# Fitting an antibody to a DUF3106 domain-containing protein

The site on this DUF3106 domain-containing protein from Alteromonadales posed a mixed chemical problem: its helices and loops placed hydrophobic side chains among acidic and basic ones. An antibody Fv had to cover the greasy patches while accommodating charges of both signs.

Target sequence: MKIRFAFLSLFIVVRGAVAASELGPPEGVSEEDWKAYLNLKKDRKAMLKKRFENELRIAPPLPPWKKHPDHQSGSMFWRMGVGEEYLTDYFSVYLKYASDDELKAYKLKYPAPRGWQDWYKEN

Starting Fv: VH: QVQLKQSGPGLVQPGGSLSITCTVSGFSLAFYRIHWVRQSPGKGLEWLGVIRDENIKFYNTPFTSRLSINKDNSKSQVFFKMNSLQSNDTAIYYCARSDSFRGYYFAYWGQGTLVTVSA VL: DIQMTQSPVILSVSPGERVSFSCRASQSVSNYLHWYQQRTNGSPRLLIKYATTLQSGIPSRFSGSGSGTDFTLSINSVESEDIADYYCQQSYYSPLTFGAGTKLELK

HC and LC mark the antibody's heavy and light chains, each numbered sequentially, and residues without either label belong to the target. All structures and verdicts on binding came from computation, and none was measured. Each mutant was made from, and compared with, the best design so far, called the parent.

## The heavy-chain CDRs and CDR-L3

The first mutant combined HC Gly26 to Asn, HC Phe101 to Met, HC Arg102 to His and HC Tyr104 to Ile, and predicted affinity fell. In the parent's CDR-H3, HC Phe101 lay against Leu40 and Arg44, while HC Arg102 formed a salt bridge and HC Tyr104 a hydrogen bond with Glu84. The mutant could not be placed reliably, and no single edit could be blamed.

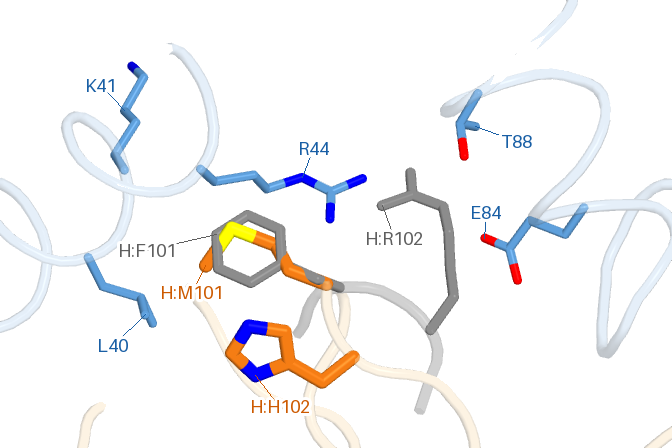
HC Arg102 to His and HC Phe101 to Met, laid onto the parent's pose near Leu40, Arg44 and Glu84, with old side chains gray, new ones orange and target residues blue. Throughout, dashed lines are the polar contacts of just the one model drawn; the text goes by what most predictions agree on, which may be fewer bonds.

HC Gly26 to Met, HC Phe31 to Ser, HC Arg102 to His and LC Leu96 to Phe together left predicted affinity about level, so the parent stayed. In CDR-H1, serine kept Tyr37 but gave up Val29 and Trp34, and the histidine lost the Glu84 salt bridge. Meanwhile LC Phe96 reached Gly81, and in the shifted pose the HC Phe101 backbone hydrogen-bonded to Arg44. Gains and losses may have cancelled.

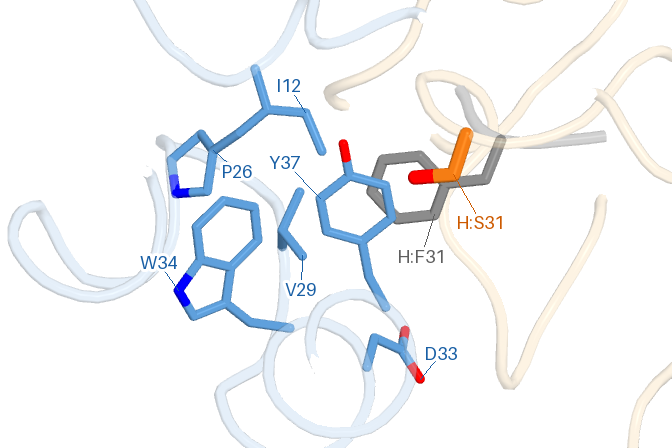
HC Phe31 to Ser, with Val29, Trp34 and Tyr37.

With HC Phe31 to Leu, HC Phe101 to Leu and LC Leu96 to Arg, predicted affinity dropped sharply. No dependable pose emerged. The edits shrank two aromatic contacts and put a charge where leucine had met the nonpolar Met80, but their effects could not be separated.

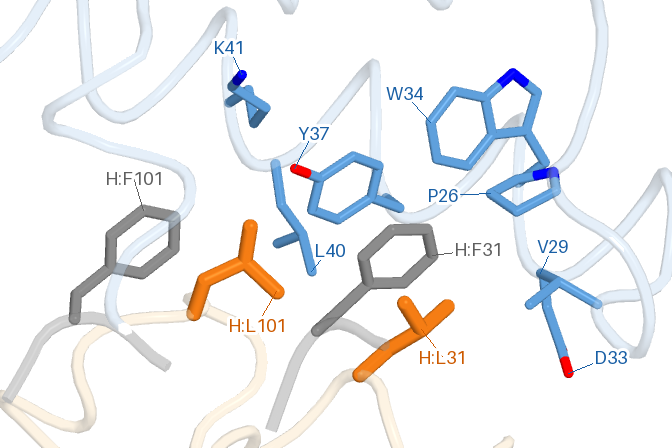
HC Phe31 to Leu and HC Phe101 to Leu, with Val29, Trp34, Tyr37 and Leu40.

LC Leu96 to Phe alone raised predicted affinity and was carried forward. This CDR-L3 residue retained Met80 and added Gly81, while HC Phe58 also came against Met80. Aromatic rings pair well with methionine, and glycine leaves its backbone accessible, so the larger side chain probably covered this loop more fully.

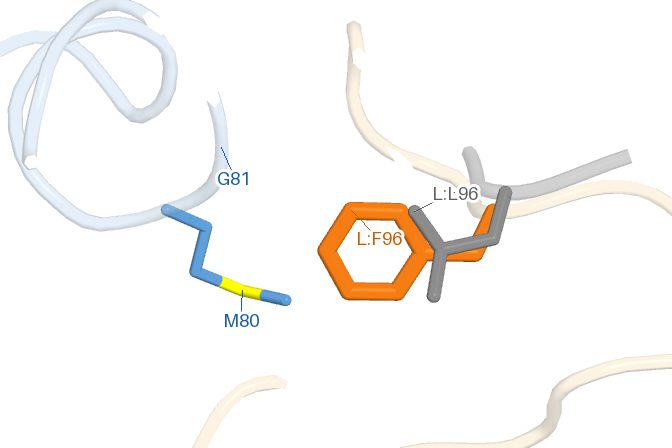
LC Leu96 to Phe, with Met80 and Gly81.

The mutant carrying HC Arg102 to Asn, HC Tyr104 to Ile and LC Ser94 to Phe was inferior by the score. The new phenylalanine gained Met76, Phe77 and Met80. However, asparagine lost the salt bridge that HC Arg102 now made with Asp89, and isoleucine kept only Gly81, having no hydroxyl to offer Glu84. LC Tyr32 also lost its hydrogen bond to Glu85. The added packing apparently did not repay such losses.

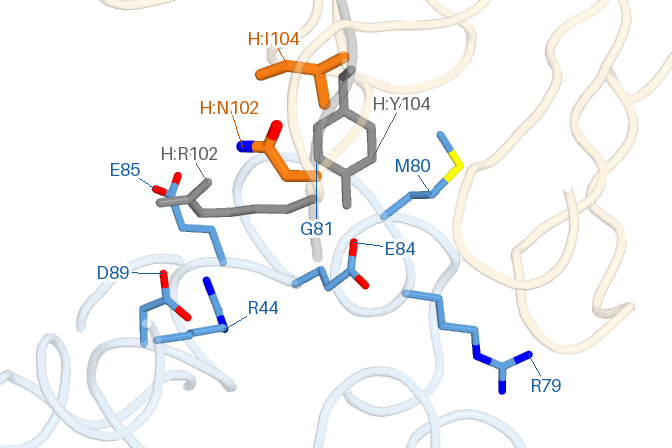
HC Arg102 to Asn and HC Tyr104 to Ile, with Arg44, Gly81, Glu84 and Asp89.

Predicted affinity fell steeply with HC Phe58 to Ile, HC Phe101 to Ile and LC Tyr92 to Gln. The lost rings had covered Met76, Arg79 and Met80 from CDR-H2, Leu40 and Arg44 from CDR-H3, and Val82 from CDR-L3. The mutant's position was too uncertain to show which loss mattered most.

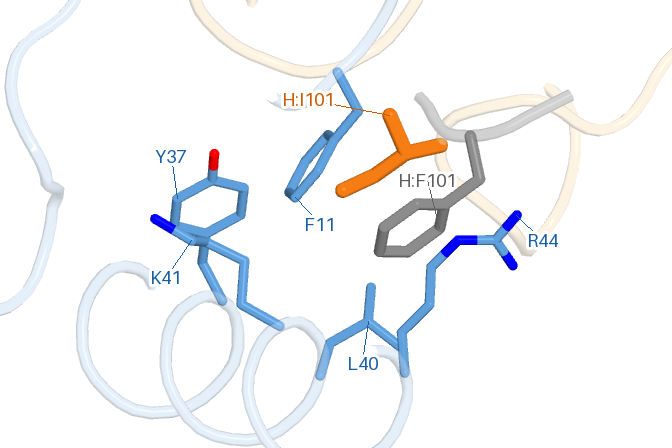
HC Phe101 to Ile, laid onto the parent's pose near Tyr37, Leu40 and Arg44.

HC Phe101 to Trp, LC Tyr92 to Phe, LC Tyr93 to Asp and LC Phe96 to Ile gave a mutant far inferior by the score. It too lacked a trustworthy pose. Aspartate replaced a ring that had rested on His71 and Phe77, and isoleucine removed the ring over Met80 and Gly81, so the bulkier tryptophan could not be judged separately.

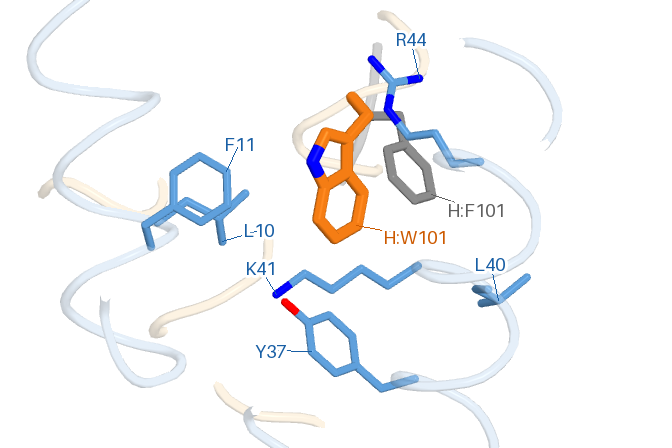
HC Phe101 to Trp, with Tyr37, Leu40, Lys41 and Arg44.

## CDR-H3 and the helix bearing Arg44

HC Arg102 to Gly increased predicted affinity, and this mutant became the parent. The arginine had paired with Asp89 but also sat near the positively charged Arg44, whereas glycine only grazed Glu84. Afterward, the neighboring HC Phe101 touched Tyr37 and Lys41 as well as Leu40 and Arg44. Relief of repulsion may have contributed, as may glycine's flexibility. Histidine and asparagine had also removed the charge without a net gain, but only alongside other edits.

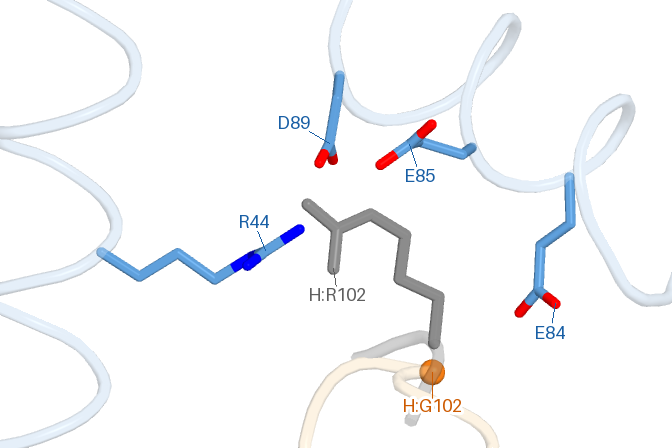
HC Arg102 to Gly, with Arg44, Glu84 and Asp89.

HC Phe101 to Ile, now on its own, caused a large fall in predicted affinity. Isoleucine abandoned Tyr37, Leu40, Lys41 and Arg44 for Glu84 and Thr88. Hydrophobicity alone seemed insufficient: a flat ring can span both nonpolar side chains and the hydrocarbon stems of lysine and arginine.

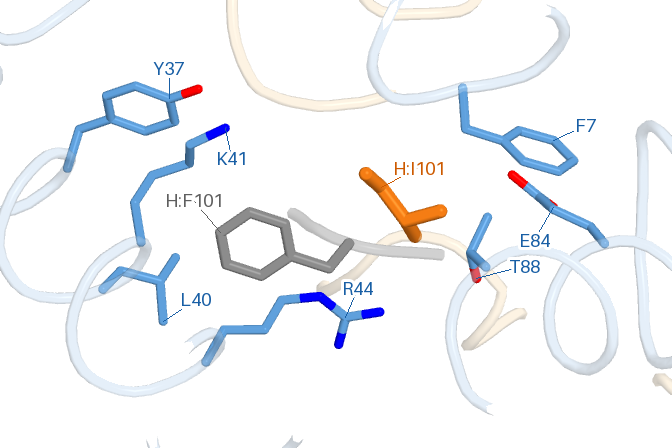
HC Phe101 to Ile, with Tyr37, Leu40, Arg44, Glu84 and Thr88.

Combining HC Gly26 to Asn, HC Tyr32 to Thr, HC Val50 to Tyr and HC Phe101 to Glu also lowered predicted affinity greatly. The first three positions had only brushed Asp33, Leu40 and Met80, respectively. Glutamate might have complemented Lys41 or Arg44, but it sacrificed the ring. No reliable pose was found, and the cause remained unresolved.

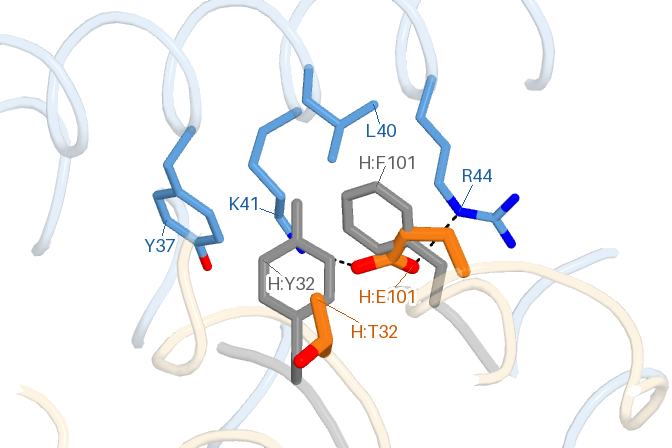
HC Phe101 to Glu and HC Tyr32 to Thr, with Tyr37, Leu40, Lys41 and Arg44.

## The heavy-chain loops from Val29 to Glu84

After HC Phe27 to Ile, predicted affinity declined. Both side chains made only a glancing contact with Asp33, so the contacts did not explain the result. The phenylalanine may have supported the shape of CDR-H1.

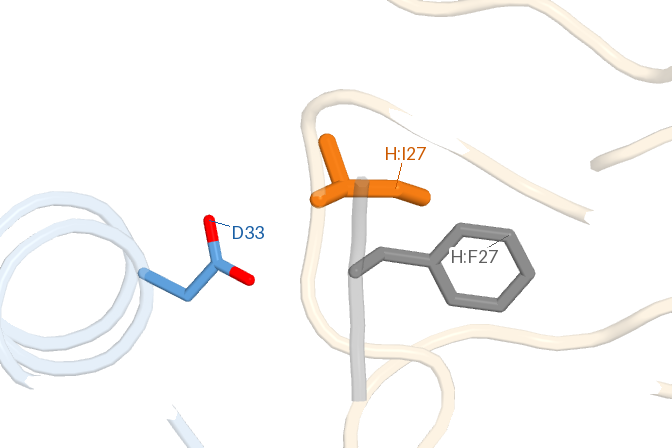
HC Phe27 to Ile, with Asp33.

HC Arg33 to Leu was far inferior by the score. This CDR-H1 arginine had formed a salt bridge with Glu84, and leucine found no lasting partner. The pose shifted, and HC Arg52 lost its hydrogen bond to the Arg79 backbone. The charge pair probably helped to position the whole antibody.

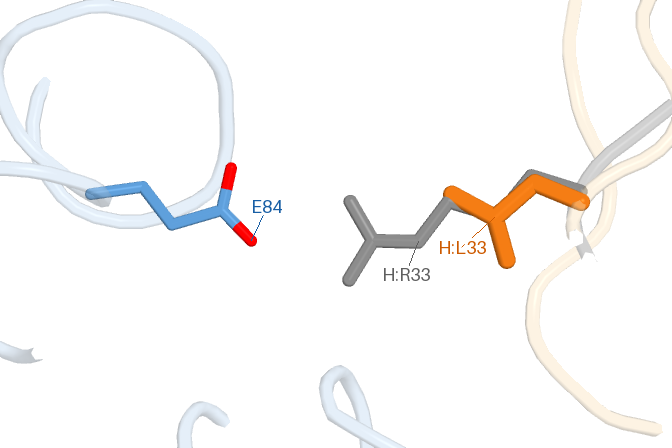
HC Arg33 to Leu, with Glu84.

Predicted affinity plunged with HC Phe101 to Gln. Glutamine lay against Arg44 and hydrogen-bonded to it, but let go of Tyr37, Leu40 and Lys41. A polar bond was apparently a poor exchange for broad packing along the helix.

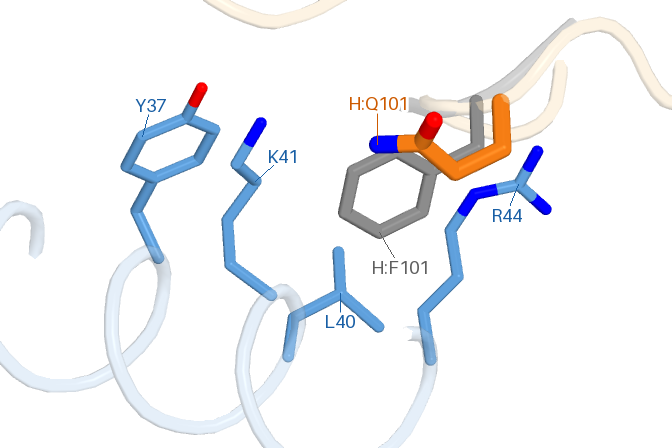
HC Phe101 to Gln, with Tyr37, Leu40, Lys41 and Arg44.

HC Phe31 to Ile reduced predicted affinity. Phenylalanine had spanned Pro26, Val29, Trp34 and Tyr37, of which isoleucine held only Tyr37. Shorter and branched near the backbone, it probably could not reach across the patch. Serine had lost similar contacts without a net penalty, though its companion edits may have compensated.

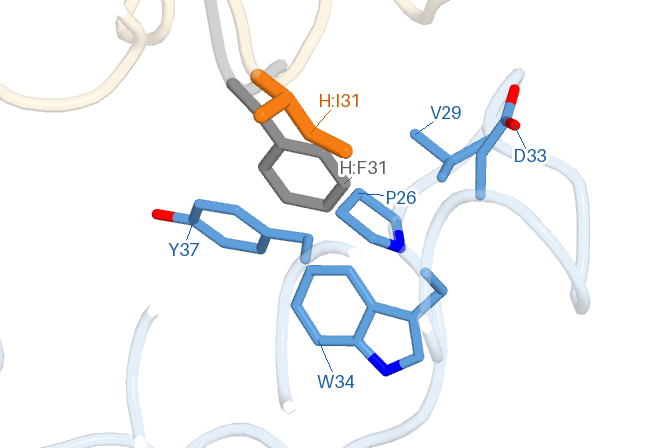
HC Phe31 to Ile, with Pro26, Val29, Trp34 and Tyr37.

HC Arg52 to Leu likewise proved inferior by the score. The CDR-H2 arginine had bonded to the Arg79 backbone and paired with Glu84, while leucine merely skimmed Ser9. HC Ser28 also lost Val29, though HC Val50 gained Met80. In this parent, the arginine's polar contacts seemed worth keeping.

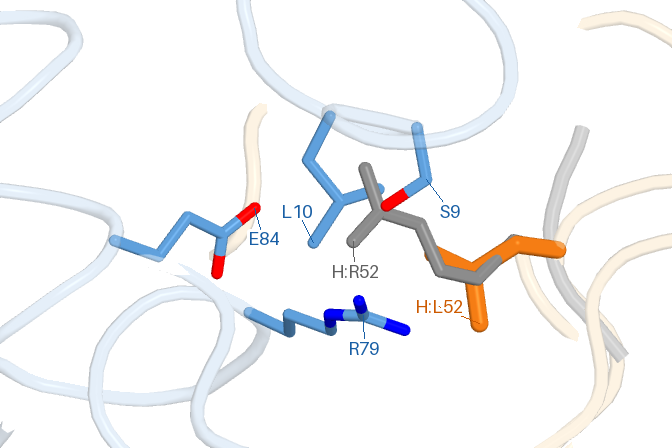
HC Arg52 to Leu, with Ser9, Arg79 and Glu84.

## The interface rim near Tyr37, Arg79 and Glu85

With HC Phe31 to Leu, HC Ile56 to Asp, HC Ser100 to Leu and HC Gly103 to Asn, predicted affinity rose, and all four edits were kept. Unlike isoleucine, HC Leu31 preserved Val29, Trp34 and Tyr37, losing only Pro26. Two previously idle positions joined in, as HC Asp56 formed a salt bridge with Arg79 and HC Leu100 settled against Tyr37. HC Ser28 gained hydrogen bonds to Asp33, while HC Asn103 made no stable contact. Several changes were plausible contributors, but none was isolated.

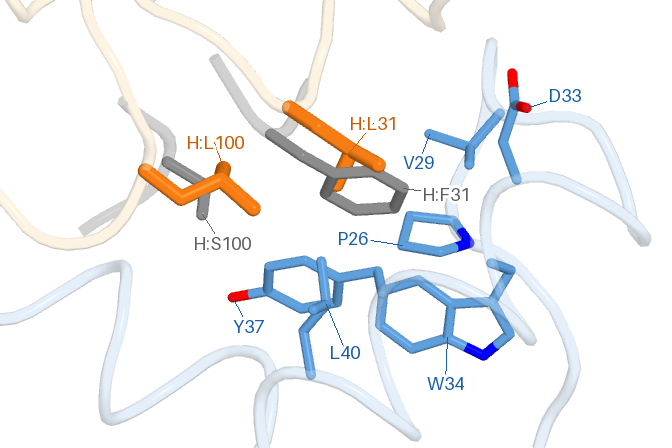
HC Phe31 to Leu and HC Ser100 to Leu, with Val29, Asp33, Trp34 and Tyr37.

The mutant with HC Arg52 to Trp, LC Val29 to Ile and LC Tyr32 to Arg was superior by the score and replaced the parent. In CDR-L1, arginine kept the Val82 contact and exchanged tyrosine's hydrogen bond to Glu85 for a salt bridge. HC Arg52 had already lost its polar partners in the parent and only brushed Leu10, which may explain why it could now be replaced. Neither HC Trp52 nor LC Ile29 touched the target consistently. The new charge pair was the most visible explanation, although it was not tested alone.

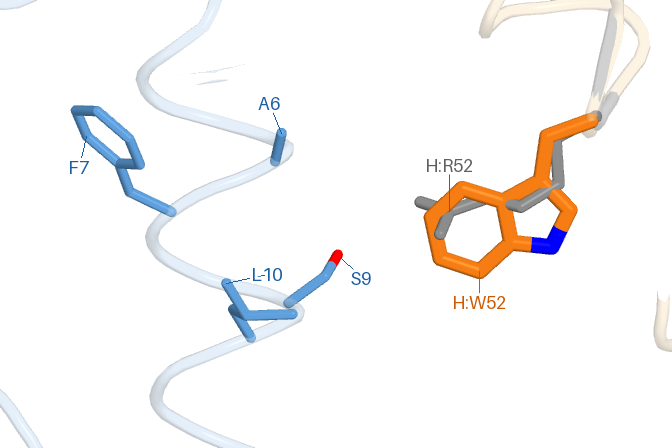
HC Arg52 to Trp, with Ala6, Phe7, Ser9 and Leu10.

## What this target wants from a binder

That last mutant was the best overall, far superior to the starting Fv by the score and with a confidently modelled interface.

Final Fv: VH: QVQLKQSGPGLVQPGGSLSITCTVSGFSLALYRIHWVRQSPGKGLEWLGVIWDENDKFYNTPFTSRLSINKDNSKSQVFFKMNSLQSNDTAIYYCARSDLFGNYYFAYWGQGTLVTVSA VL: DIQMTQSPVILSVSPGERVSFSCRASQSISNRLHWYQQRTNGSPRLLIKYATTLQSGIPSRFSGSGSGTDFTLSINSVESEDIADYYCQQSYYSPFTFGAGTKLELK

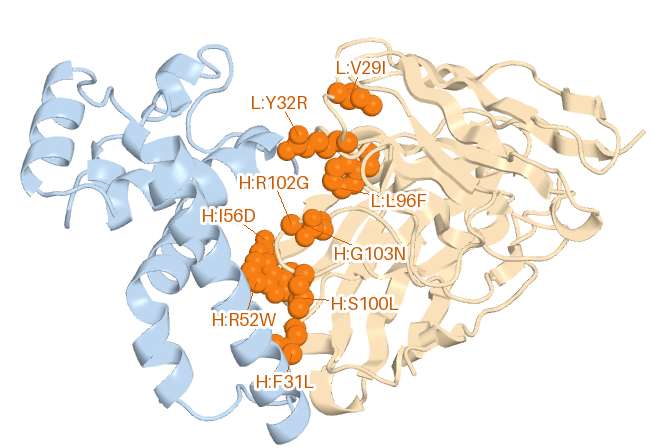
The final complex, with the target pale blue, the antibody pale orange and side chains that differ from the start shown as orange spheres.

The predictions favored phenylalanine at HC 101, spread across Tyr37, Leu40, Lys41 and Arg44, with glycine beside it at HC 102. They also favored arginine at HC 33 to pair with Glu84 and phenylalanine at LC 96 to cover Met80. Each preference was supported by a single-edit mutant, as was keeping HC Phe27. At HC 31, phenylalanine or leucine reached the Val29, Trp34 and Tyr37 patch.

Evidence from combined edits pointed more tentatively to an acid at HC 56 facing Arg79, a base at LC 32 facing Glu85 and a hydrophobic residue at HC 100 against Tyr37. The final model also retained aromatic rings at HC 47, HC 58, HC 104, LC 92 and LC 93 along the stretch from Met76 to Glu84.

The predictions argued against trading the HC 101 ring for an aliphatic or polar side chain, placing isoleucine at HC 27 or HC 31, and restoring arginine at HC 102 near Arg44. They also disfavored replacing an arginine with leucine while it was still paired with Glu84.